Enoyl-CoA hydratase, the target here, is an enzyme of fatty acid breakdown. The site is a largely helical surface, with some loops and strands, that mixes hydrophobic and charged side chains.

Target sequence: MYGALADALSAAERDSTVRVVLLRAEGDMFSAGNDIGEFASIAMAGGKGNGERNVIRFLHALARATRPLVAAVQGRAVGIGTTMLLHCDFVLLADNAQLSTPFVNLALVPEAASSLLMPARLGHVRAFEMFALGDAVRAESALAWGLANRVVPLYQLGAEAQAIAARLARQPLGALTETKRLMRDAELLKQQMDAESACFARRLQSPEAHEAFRAFVDRRPPNFNAVAH

Starting nanobody (VHH): QVQLVESGGGMVQPGGSLRLSCAASGFTSGKFFMSWVRRAPGKGPEWVSTIFVYNGLTSYADSVKGRFTISRDNAKNTLYLQMNSLKPEDTALYYCATLEMTAVSYHGHWGQGTQVTVSS

Predicted structure:
Amino acid sequence: MYGALADALSAAERDSTVRVVLLRAEGDMFSAGNDIGEFASIAMAGGKGNGERNVIRFLHALARATRPLVAAVQGRAVGIGTTMLLHCDFVLLADNAQLSTPFVNLALVPEAASSLLMPARLGHVRAFEMFALGDAVRAESALAWGLANRVVPLYQLGAEAQAIAARLARQPLGALTETKRLMRDAELLKQQMDAESACFARRLQSPEAHEAFRAFVDRRPPNFNAVAH
Amino acid sequence: QVQLVESGGGMVQPGGSLRLSCAASGFTSGKFFMSWVRRAPGKGPEWVSTIFVYNGLTSYADSVKGRFTISRDNAKNTLYLQMNSLKPEDTALYYCATLEMTAVSYHGHWGQGTQVTVSS
Repeated sequence: MYGALADALSAAERDSTVRVVLLRAEGDMFSAGNDIGEFASIAMAGGKGNGERNVIRFLHALARATRPLVAAVQGRAVGIGTTMLLHCDFVLLADNAQLSTPFVNLALVPEAASSLLMPARLGHVRAFEMFALGDAVRAESALAWGLANRVVPLYQLGAEAQAIAARLARQPLGALTETKRLMRDAELLKQQMDAESACFARRLQSPEAHEAFRAFVDRRPPNFNAVAH
Repeated sequence: QVQLVESGGGMVQPGGSLRLSCAASGFTSGKFFMSWVRRAPGKGPEWVSTIFVYNGLTSYADSVKGRFTISRDNAKNTLYLQMNSLKPEDTALYYCATLEMTAVSYHGHWGQGTQVTVSS
């Protein structure tokens, strides 16, 4: 899945006819708007290549994307399903959407440069709440906190996302891409992703992460107070 | 339907080696991590090793570190455990387990296990 998404984003970046990319955050698919552009759905082409390299390629493609990215999210978005939204330029949530970043439950750390982007988007205390407690944020709270532009009834999500994508596709593409480039520092985001990945690798070896794995296996709550950090 | 099928168990002398396999099928979403778990006679389950599908990074219990190697073939959706320098205390039923992330929550799936016996 992530390899196909990385390839599609990279291809869209090179294709002057692609004006907007639409991502659906449920299932294995995404769609791009094609007012005058062309896009491909590659979500069903999973099972290719090294999984870890494909996820990293996907995250780097998100950070470097200059086309408007529109995300439409329904149901639960967990971990990367939530943090990838920080790289989207317009986010629509169905009213049943729930967003969470429960890395802490496994004694791990955030990814997707979310350690930089989440506080920038929400402020420190809301970002810390999401990372430190791992609780789900409901669609209305996500809207109020600045994670999303719209909350719509589930049955309207597809049509509303397409309508926003169509409006963006009619805008001057050169101005949108330059504006987005001014709003984001892709190299800083890539550097943050690399720092997060190094920390994640260290956390996987920690006594706390081992306790989380043992507790999962034992079907019990973890006891982090009983182990070293 | 999600299925996890272990194989490669057997009898081996102390100091020997075995390679366990776990064939995974029926998943409709990405797995968060895949693990090996063992249950020795008269004991509860013991976590052995984990590989994160997301980034391919690995972690090991102290009792097996340096002797066991977890790996995964993404194309075949198969998990492996290379067990070297086996000891009698490694005798157990070995399971593969996975935590699957879905729109609902995390879900755990378990195989039926493969027996490893280390004895003289």

Every verdict on binding comes from a prediction, as does every structure, and nothing is measured. Each mutant is built on and compared with the incumbent, the best design so far. Numbering is sequential along each chain and follows no antibody scheme.

Q: Leu99 in the binder's CDR3 rests against target Phe216. What does p.Leu99Gly do?

A: The mutant ranks far better and becomes the incumbent. Gly99 only grazes Phe216, and the binder repositions. Its Glu100 forms a salt bridge with target Arg76, while its Met101 and Tyr106 reach target Phe103 and Arg220, respectively. Binder Phe32 leaves target Leu106. Removing bulk probably lets CDR3 settle more favorably.

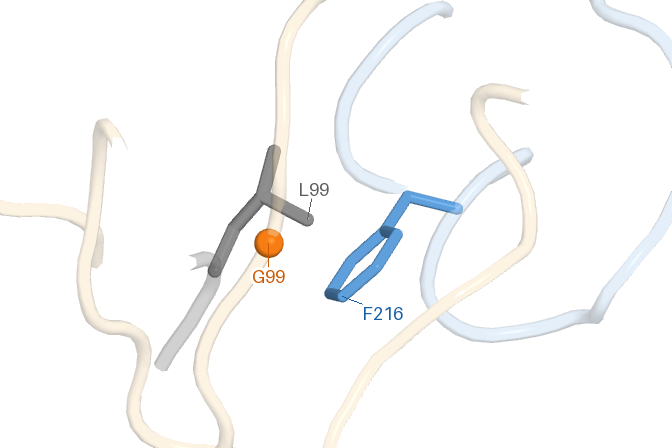
The p.Leu99Gly replacement beside target Phe216, with the old side chain gray, the new orange and the target blue. Each close-up shows one of several predicted models, with close polar atoms joined by dashes; the discussion ignores those that don't recur across predictions.

Q: Binder Asn55, in CDR2, brushes target Glu52, Val55 and Phe200. How does p.Asn55Asp fare?

A: Far worse, so the incumbent stays. The mutant cannot be placed reliably, leaving no contacts to interpret. Repulsion between the new carboxylate and target Glu52 is a plausible cause.

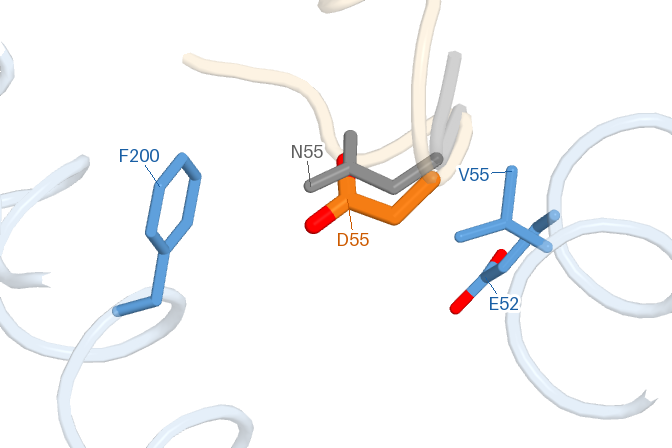
The p.Asn55Asp mutant laid onto the earlier pose, with target Glu52, Val55 and Phe200.

Q: What about p.Gly30Leu in CDR1 with p.Tyr54Arg, p.Asn55Asp and p.Gly56Thr in CDR2? Binder Tyr54 lies against target Tyr2, Val55, Glu111 and Phe200. Binder Gly30 skims target Asp28 and Met44, while binder Asn55 and Gly56 both graze target Glu52.

A: This combination ranks far worse and is dropped. Again, no dependable pose emerges. Aspartate at 55 is damaging alone, so the other replacements cannot be judged.

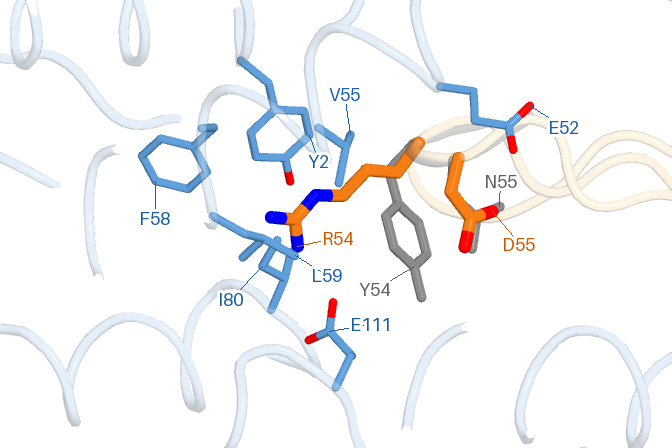
Replacements p.Tyr54Arg and p.Asn55Asp overlaid on the earlier pose, near target Tyr2, Glu52, Val55 and Glu111.

Q: How do p.Gly30Asp and p.Lys31Ile in CDR1 combine with p.Glu100Gly and p.Val104Asp in CDR3? Binder Glu100 pairs with target Arg76, and binder Gly30 skims target Asp28 and Met44. The other two lack steady partners.

A: The mutant ranks better, and all four replacements carry forward. The salt bridge disappears, Gly100 lightly touches target Leu106, and the others make no lasting contact. These contacts do not explain the gain.

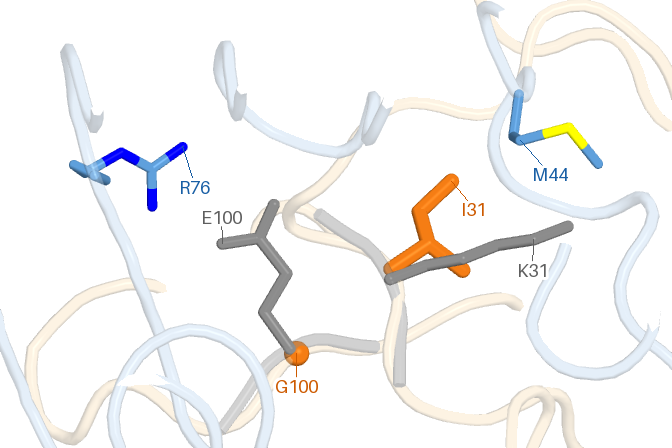
Replacements p.Lys31Ile and p.Glu100Gly, with target Met44 and Arg76.

Q: Ser59 in CDR2 hydrogen-bonds to target His210 and the backbone of target Leu204. What follows from p.Ser59Tyr?

A: It ranks far worse, and serine stays. Tyr59 keeps the backbone bond and presses on target Leu204, His210 and Phe213, but the His210 hydrogen bond goes. Binder Trp47 loses target Phe213 and Arg214, and binder Phe52 loses target Phe200. The large ring probably crowds its neighbors away.

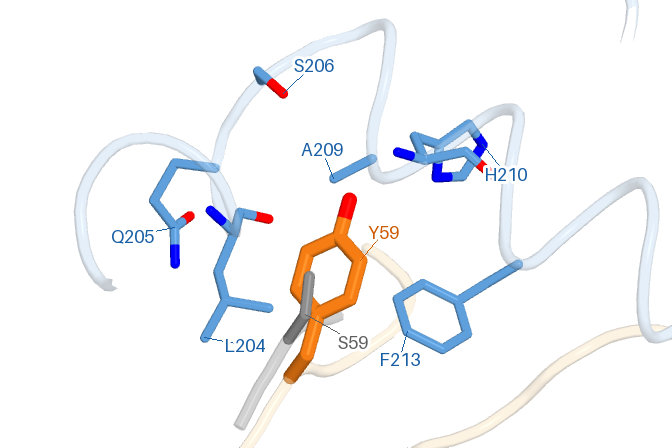
The p.Ser59Tyr replacement among target Leu204, Gln205, His210 and Phe213.

Q: Leu57 in CDR2 leans on target Glu52, Phe200 and Ala201. Where does p.Leu57Asn land?

A: It ranks worse than the incumbent and is set aside. Asn57 touches target Leu204 instead, and binder Tyr54 gains a hydrogen bond to target Glu111. That apparently fails to repay the loss of leucine's hydrophobic cover.

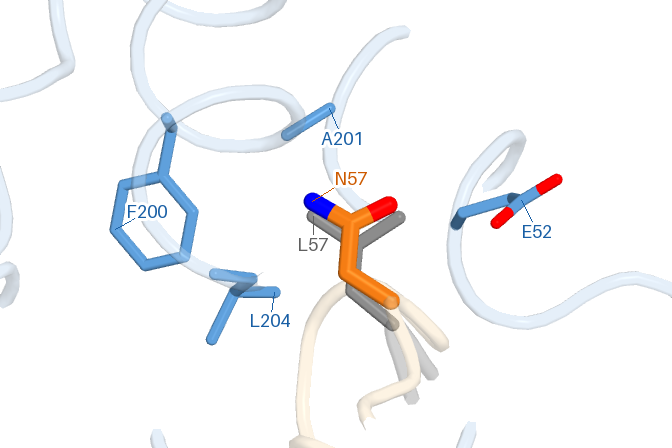
The p.Leu57Asn replacement with target Glu52, Phe200, Ala201 and Leu204.

Q: What happens with p.Ser29Thr, p.Thr50Asn, p.Phe52Tyr and p.Tyr106Ile together? In CDR2, Phe52 contacts target Leu106, Leu108, Phe200, Leu204 and Phe213, sharing Phe213 with binder Thr50. CDR1's Ser29 meets target Asp28, and CDR3's Tyr106 meets target Phe216 and Arg219.

A: The result ranks far worse, leaving the incumbent in place. Tyr52 retains only target Leu204 and Phe213, Asn50 stays on Phe213, Thr29 disengages, and Ile106 moves to target Leu106. Extra polarity in a greasy patch may hurt, though no replacement is isolated.

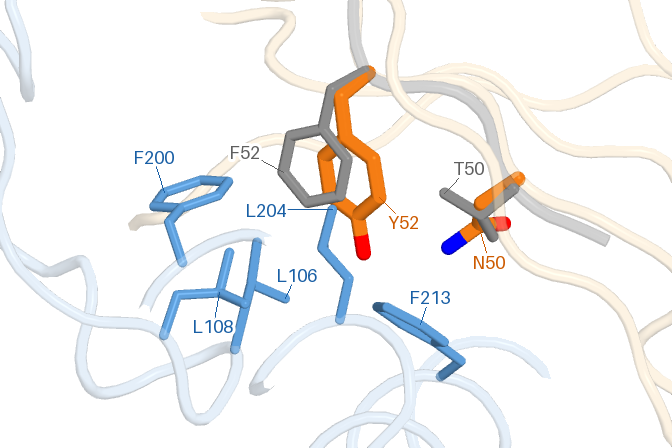
Replacements p.Phe52Tyr and p.Thr50Asn, with target Leu106, Leu108, Phe200, Leu204 and Phe213.

Q: With binder Phe52 sitting in that same hydrophobic patch, how does p.Phe52Ile do alone?

A: It ranks better and takes over as incumbent. Ile52 touches just target Phe200 and Leu204, but binder Phe32, Tyr54 and Thr102 now reach target Leu108, Ile80 and Val78, respectively. A smaller side chain that remains nonpolar may let the surrounding loops fit more closely.

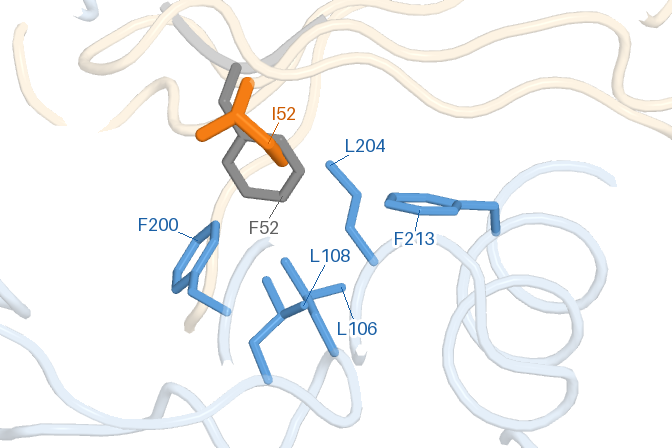
The p.Phe52Ile replacement amid target Leu106, Leu108, Phe200, Leu204 and Phe213.

Q: Binder Asn55 now shares a backbone-to-backbone hydrogen bond with target Glu52. What is the effect of p.Asn55Gly?

A: The mutant ranks worse, so asparagine remains. The bond survives, while binder Tyr106 trades its packing against target Phe216 for Arg220. The local contacts offer no explanation, though glycine may make CDR2 too flexible.

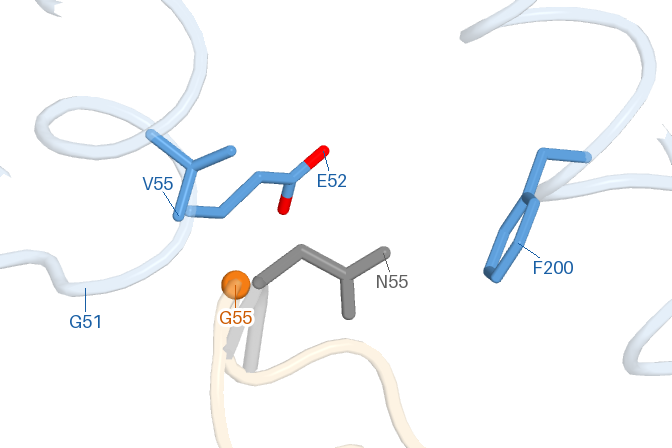
The p.Asn55Gly replacement near target Gly51, Glu52, Val55 and Phe200.

Q: Tyr106 in CDR3 lies against target Phe216 and hydrogen-bonds to its backbone. How does p.Tyr106Thr compare?

A: About the same, and the incumbent is kept. Thr106 scarcely reaches Phe216, suggesting that the ring and its hydrogen bond add little overall.

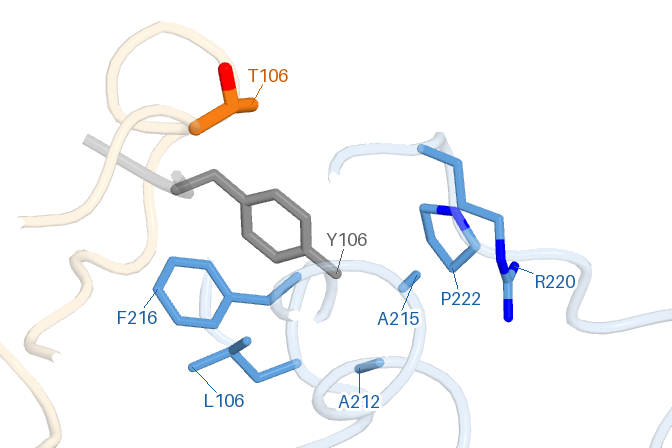
The p.Tyr106Thr replacement with target Ala215, Phe216 and Arg220.

Q: And if p.Tyr106Arg puts a positive charge in place of that ring on target Phe216?

A: The ranking is essentially unchanged, and tyrosine stays. Arg106 finds no stable partner. Binder Ala103 picks up target Leu106, and binder Ser105 picks up target Phe216 and Arg219, while CDR3 contacts with target Asn105 and Val78 lapse. The gains and losses may cancel.

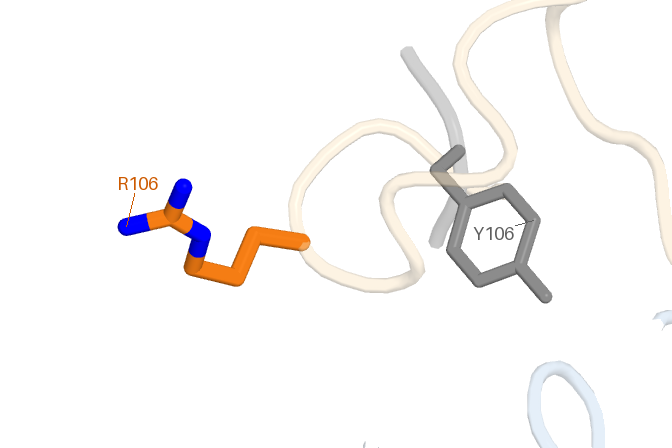
The p.Tyr106Arg replacement, with the old binder laid onto the new pose and no target residue near enough to draw.

Q: What comes of p.Thr50Gln and p.Gly56His in CDR2 plus p.Thr102Ile and p.Tyr106Phe in CDR3? Binder Thr102 hydrogen-bonds to target Arg76 and touches Val78. Binder Thr50, Gly56 and Tyr106 meet target Phe213, Glu52 (faintly) and Phe216, respectively.

A: This mutant ranks far worse and is discarded. The binder shifts, keeping similar contacts at 50 and 56. Its Ile102 holds target Val78 without the Arg76 bond, and its Phe106 disengages. Binder Met101 loses its bond to target Asn105 and replaces binder Phe33 on target Leu106. Lost hydrogen bonds may contribute, but no single replacement can be blamed.

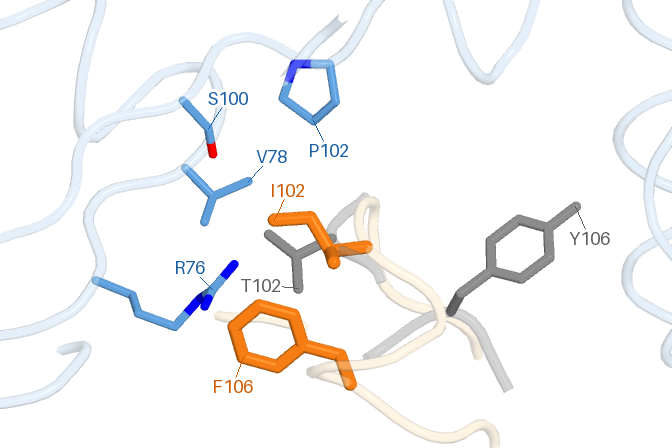
Replacements p.Tyr106Phe and p.Thr102Ile near target Arg76 and Val78, with the old binder laid onto the new pose.

Q: Binder Ile52 contacts target Phe200 and Leu204, while CDR3's Ala97, Tyr106 and, marginally, Gly108 touch target Phe216. How do p.Ile52Gln, p.Ala97Ile, p.Tyr106Arg and p.Gly108Ala fare?

A: Together they rank far worse, and none is kept. Gln52 has the same partners, Ile97 and Ala108 meet Phe216, and Arg106 lets go. Contacts with target Ile80, Val78 and Asn105 are lost elsewhere. Since arginine alone is neutral, a polar amide on the hydrophobic patch or crowding around Phe216 seems a likelier cause.

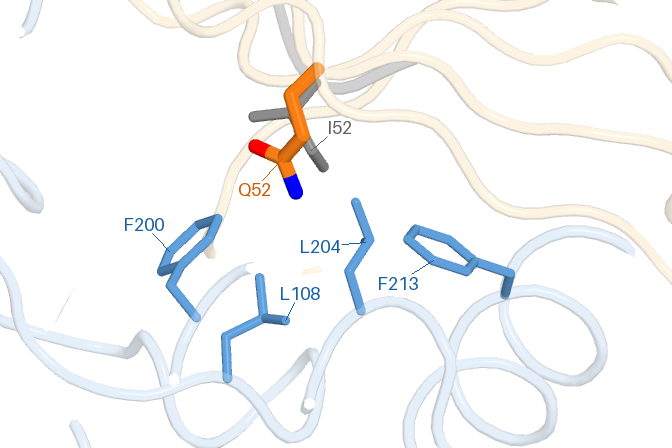
The p.Ile52Gln replacement with target Leu108, Phe200, Leu204 and Phe213.

Q: Phe33 in CDR1 nestles against target Leu106, Phe213 and Phe216. What does p.Phe33Trp bring?

A: A worse ranking, so phenylalanine stays. Trp33 keeps both aromatic partners but loses target Leu106, and binder Tyr106 no longer lies against Phe216. The indole may be too large for this space.

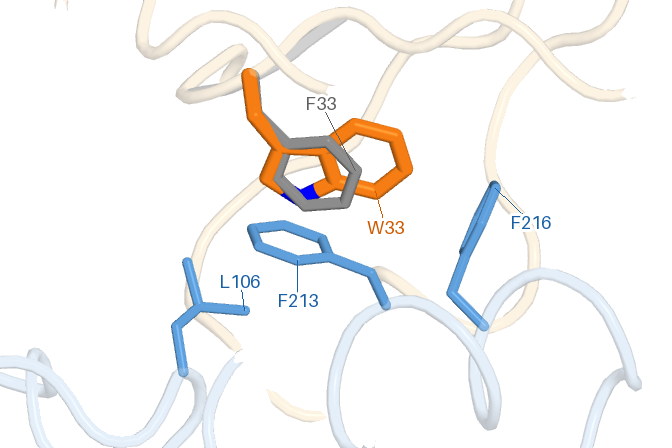
The p.Phe33Trp replacement beside target Leu106, Phe213 and Phe216.

Q: How about p.Tyr54Leu, p.Asn55His, p.Tyr106Arg and p.His107Gly? Binder Tyr54 touches target Tyr2, Val55 and Ile80 and hydrogen-bonds to Glu111. Binder Asn55 and Tyr106 bond to the backbones of target Glu52 and Phe216, and binder His107 grazes target Arg219.

A: The mutant ranks about level with the incumbent, which stands. Leu54 keeps target Tyr2 and Val55, while His55 bonds to target Glu111 and touches Phe200, which binder Ile52 releases. Arg106 and Gly107 lack steady contacts. Histidine may compensate by taking over tyrosine's hydrogen bond.

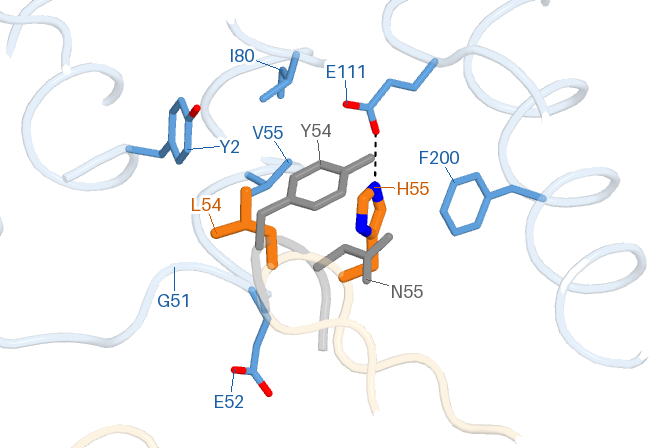
Replacements p.Tyr54Leu and p.Asn55His among target Tyr2, Val55, Glu111 and Phe200.

The best design overall is the incumbent established by p.Phe52Ile, which also carries p.Gly30Asp, p.Lys31Ile, p.Leu99Gly, p.Glu100Gly and p.Val104Asp. It ranks far better than the start, and its interface is predicted with confidence.

Final sequence: QVQLVESGGGMVQPGGSLRLSCAASGFTSDIFFMSWVRRAPGKGPEWVSTIIVYNGLTSYADSVKGRFTISRDNAKNTLYLQMNSLKPEDTALYYCATGGMTADSYHGHWGQGTQVTVSS

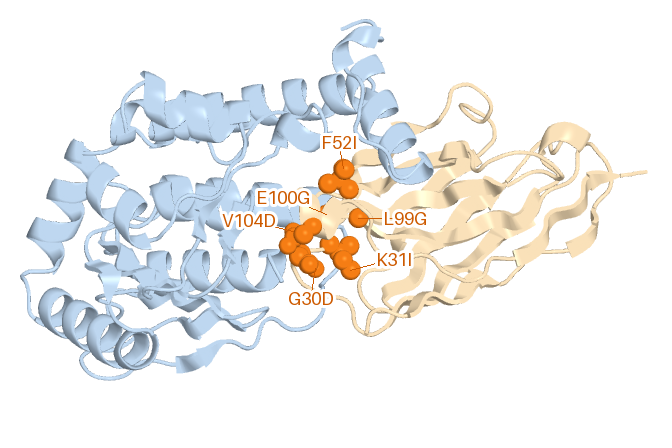
The whole final complex, with the target pale blue, the binder pale orange and side chains that differ from the start as orange spheres.

For this target, the predictions favor hydrophobic cover of the proper size. Binder Phe33 and Thr50, with framework Val37, Pro45, Trp47 and Trp110, cover the target stretch bearing Phe213, Phe216 and Val217. Around target Phe200 and Leu204, the preferred binder residues are the aliphatic Ile52 and Leu57.

Polar contacts surround this core. The binder's small Ser59 hydrogen-bonds to target Leu204, Gln205 and His210, its Tyr54 bonds to target Glu111, and its neutral Asn55 sits beside target Glu52. In CDR3, glycine is strongly favored over leucine at 99. In the final model, binder Met101 lies on target Val78, Pro102 and Phe103, and binder Thr102 and Asp104 engage target Arg76, though none of these three is tested alone. Binder position 106 tolerates quite different side chains.

The predictions argue against aspartate or glycine at binder position 55, asparagine at 57, and added bulk at 33 or 59. Polar groups at 52 also look unfavorable, although that evidence comes only from combined replacements.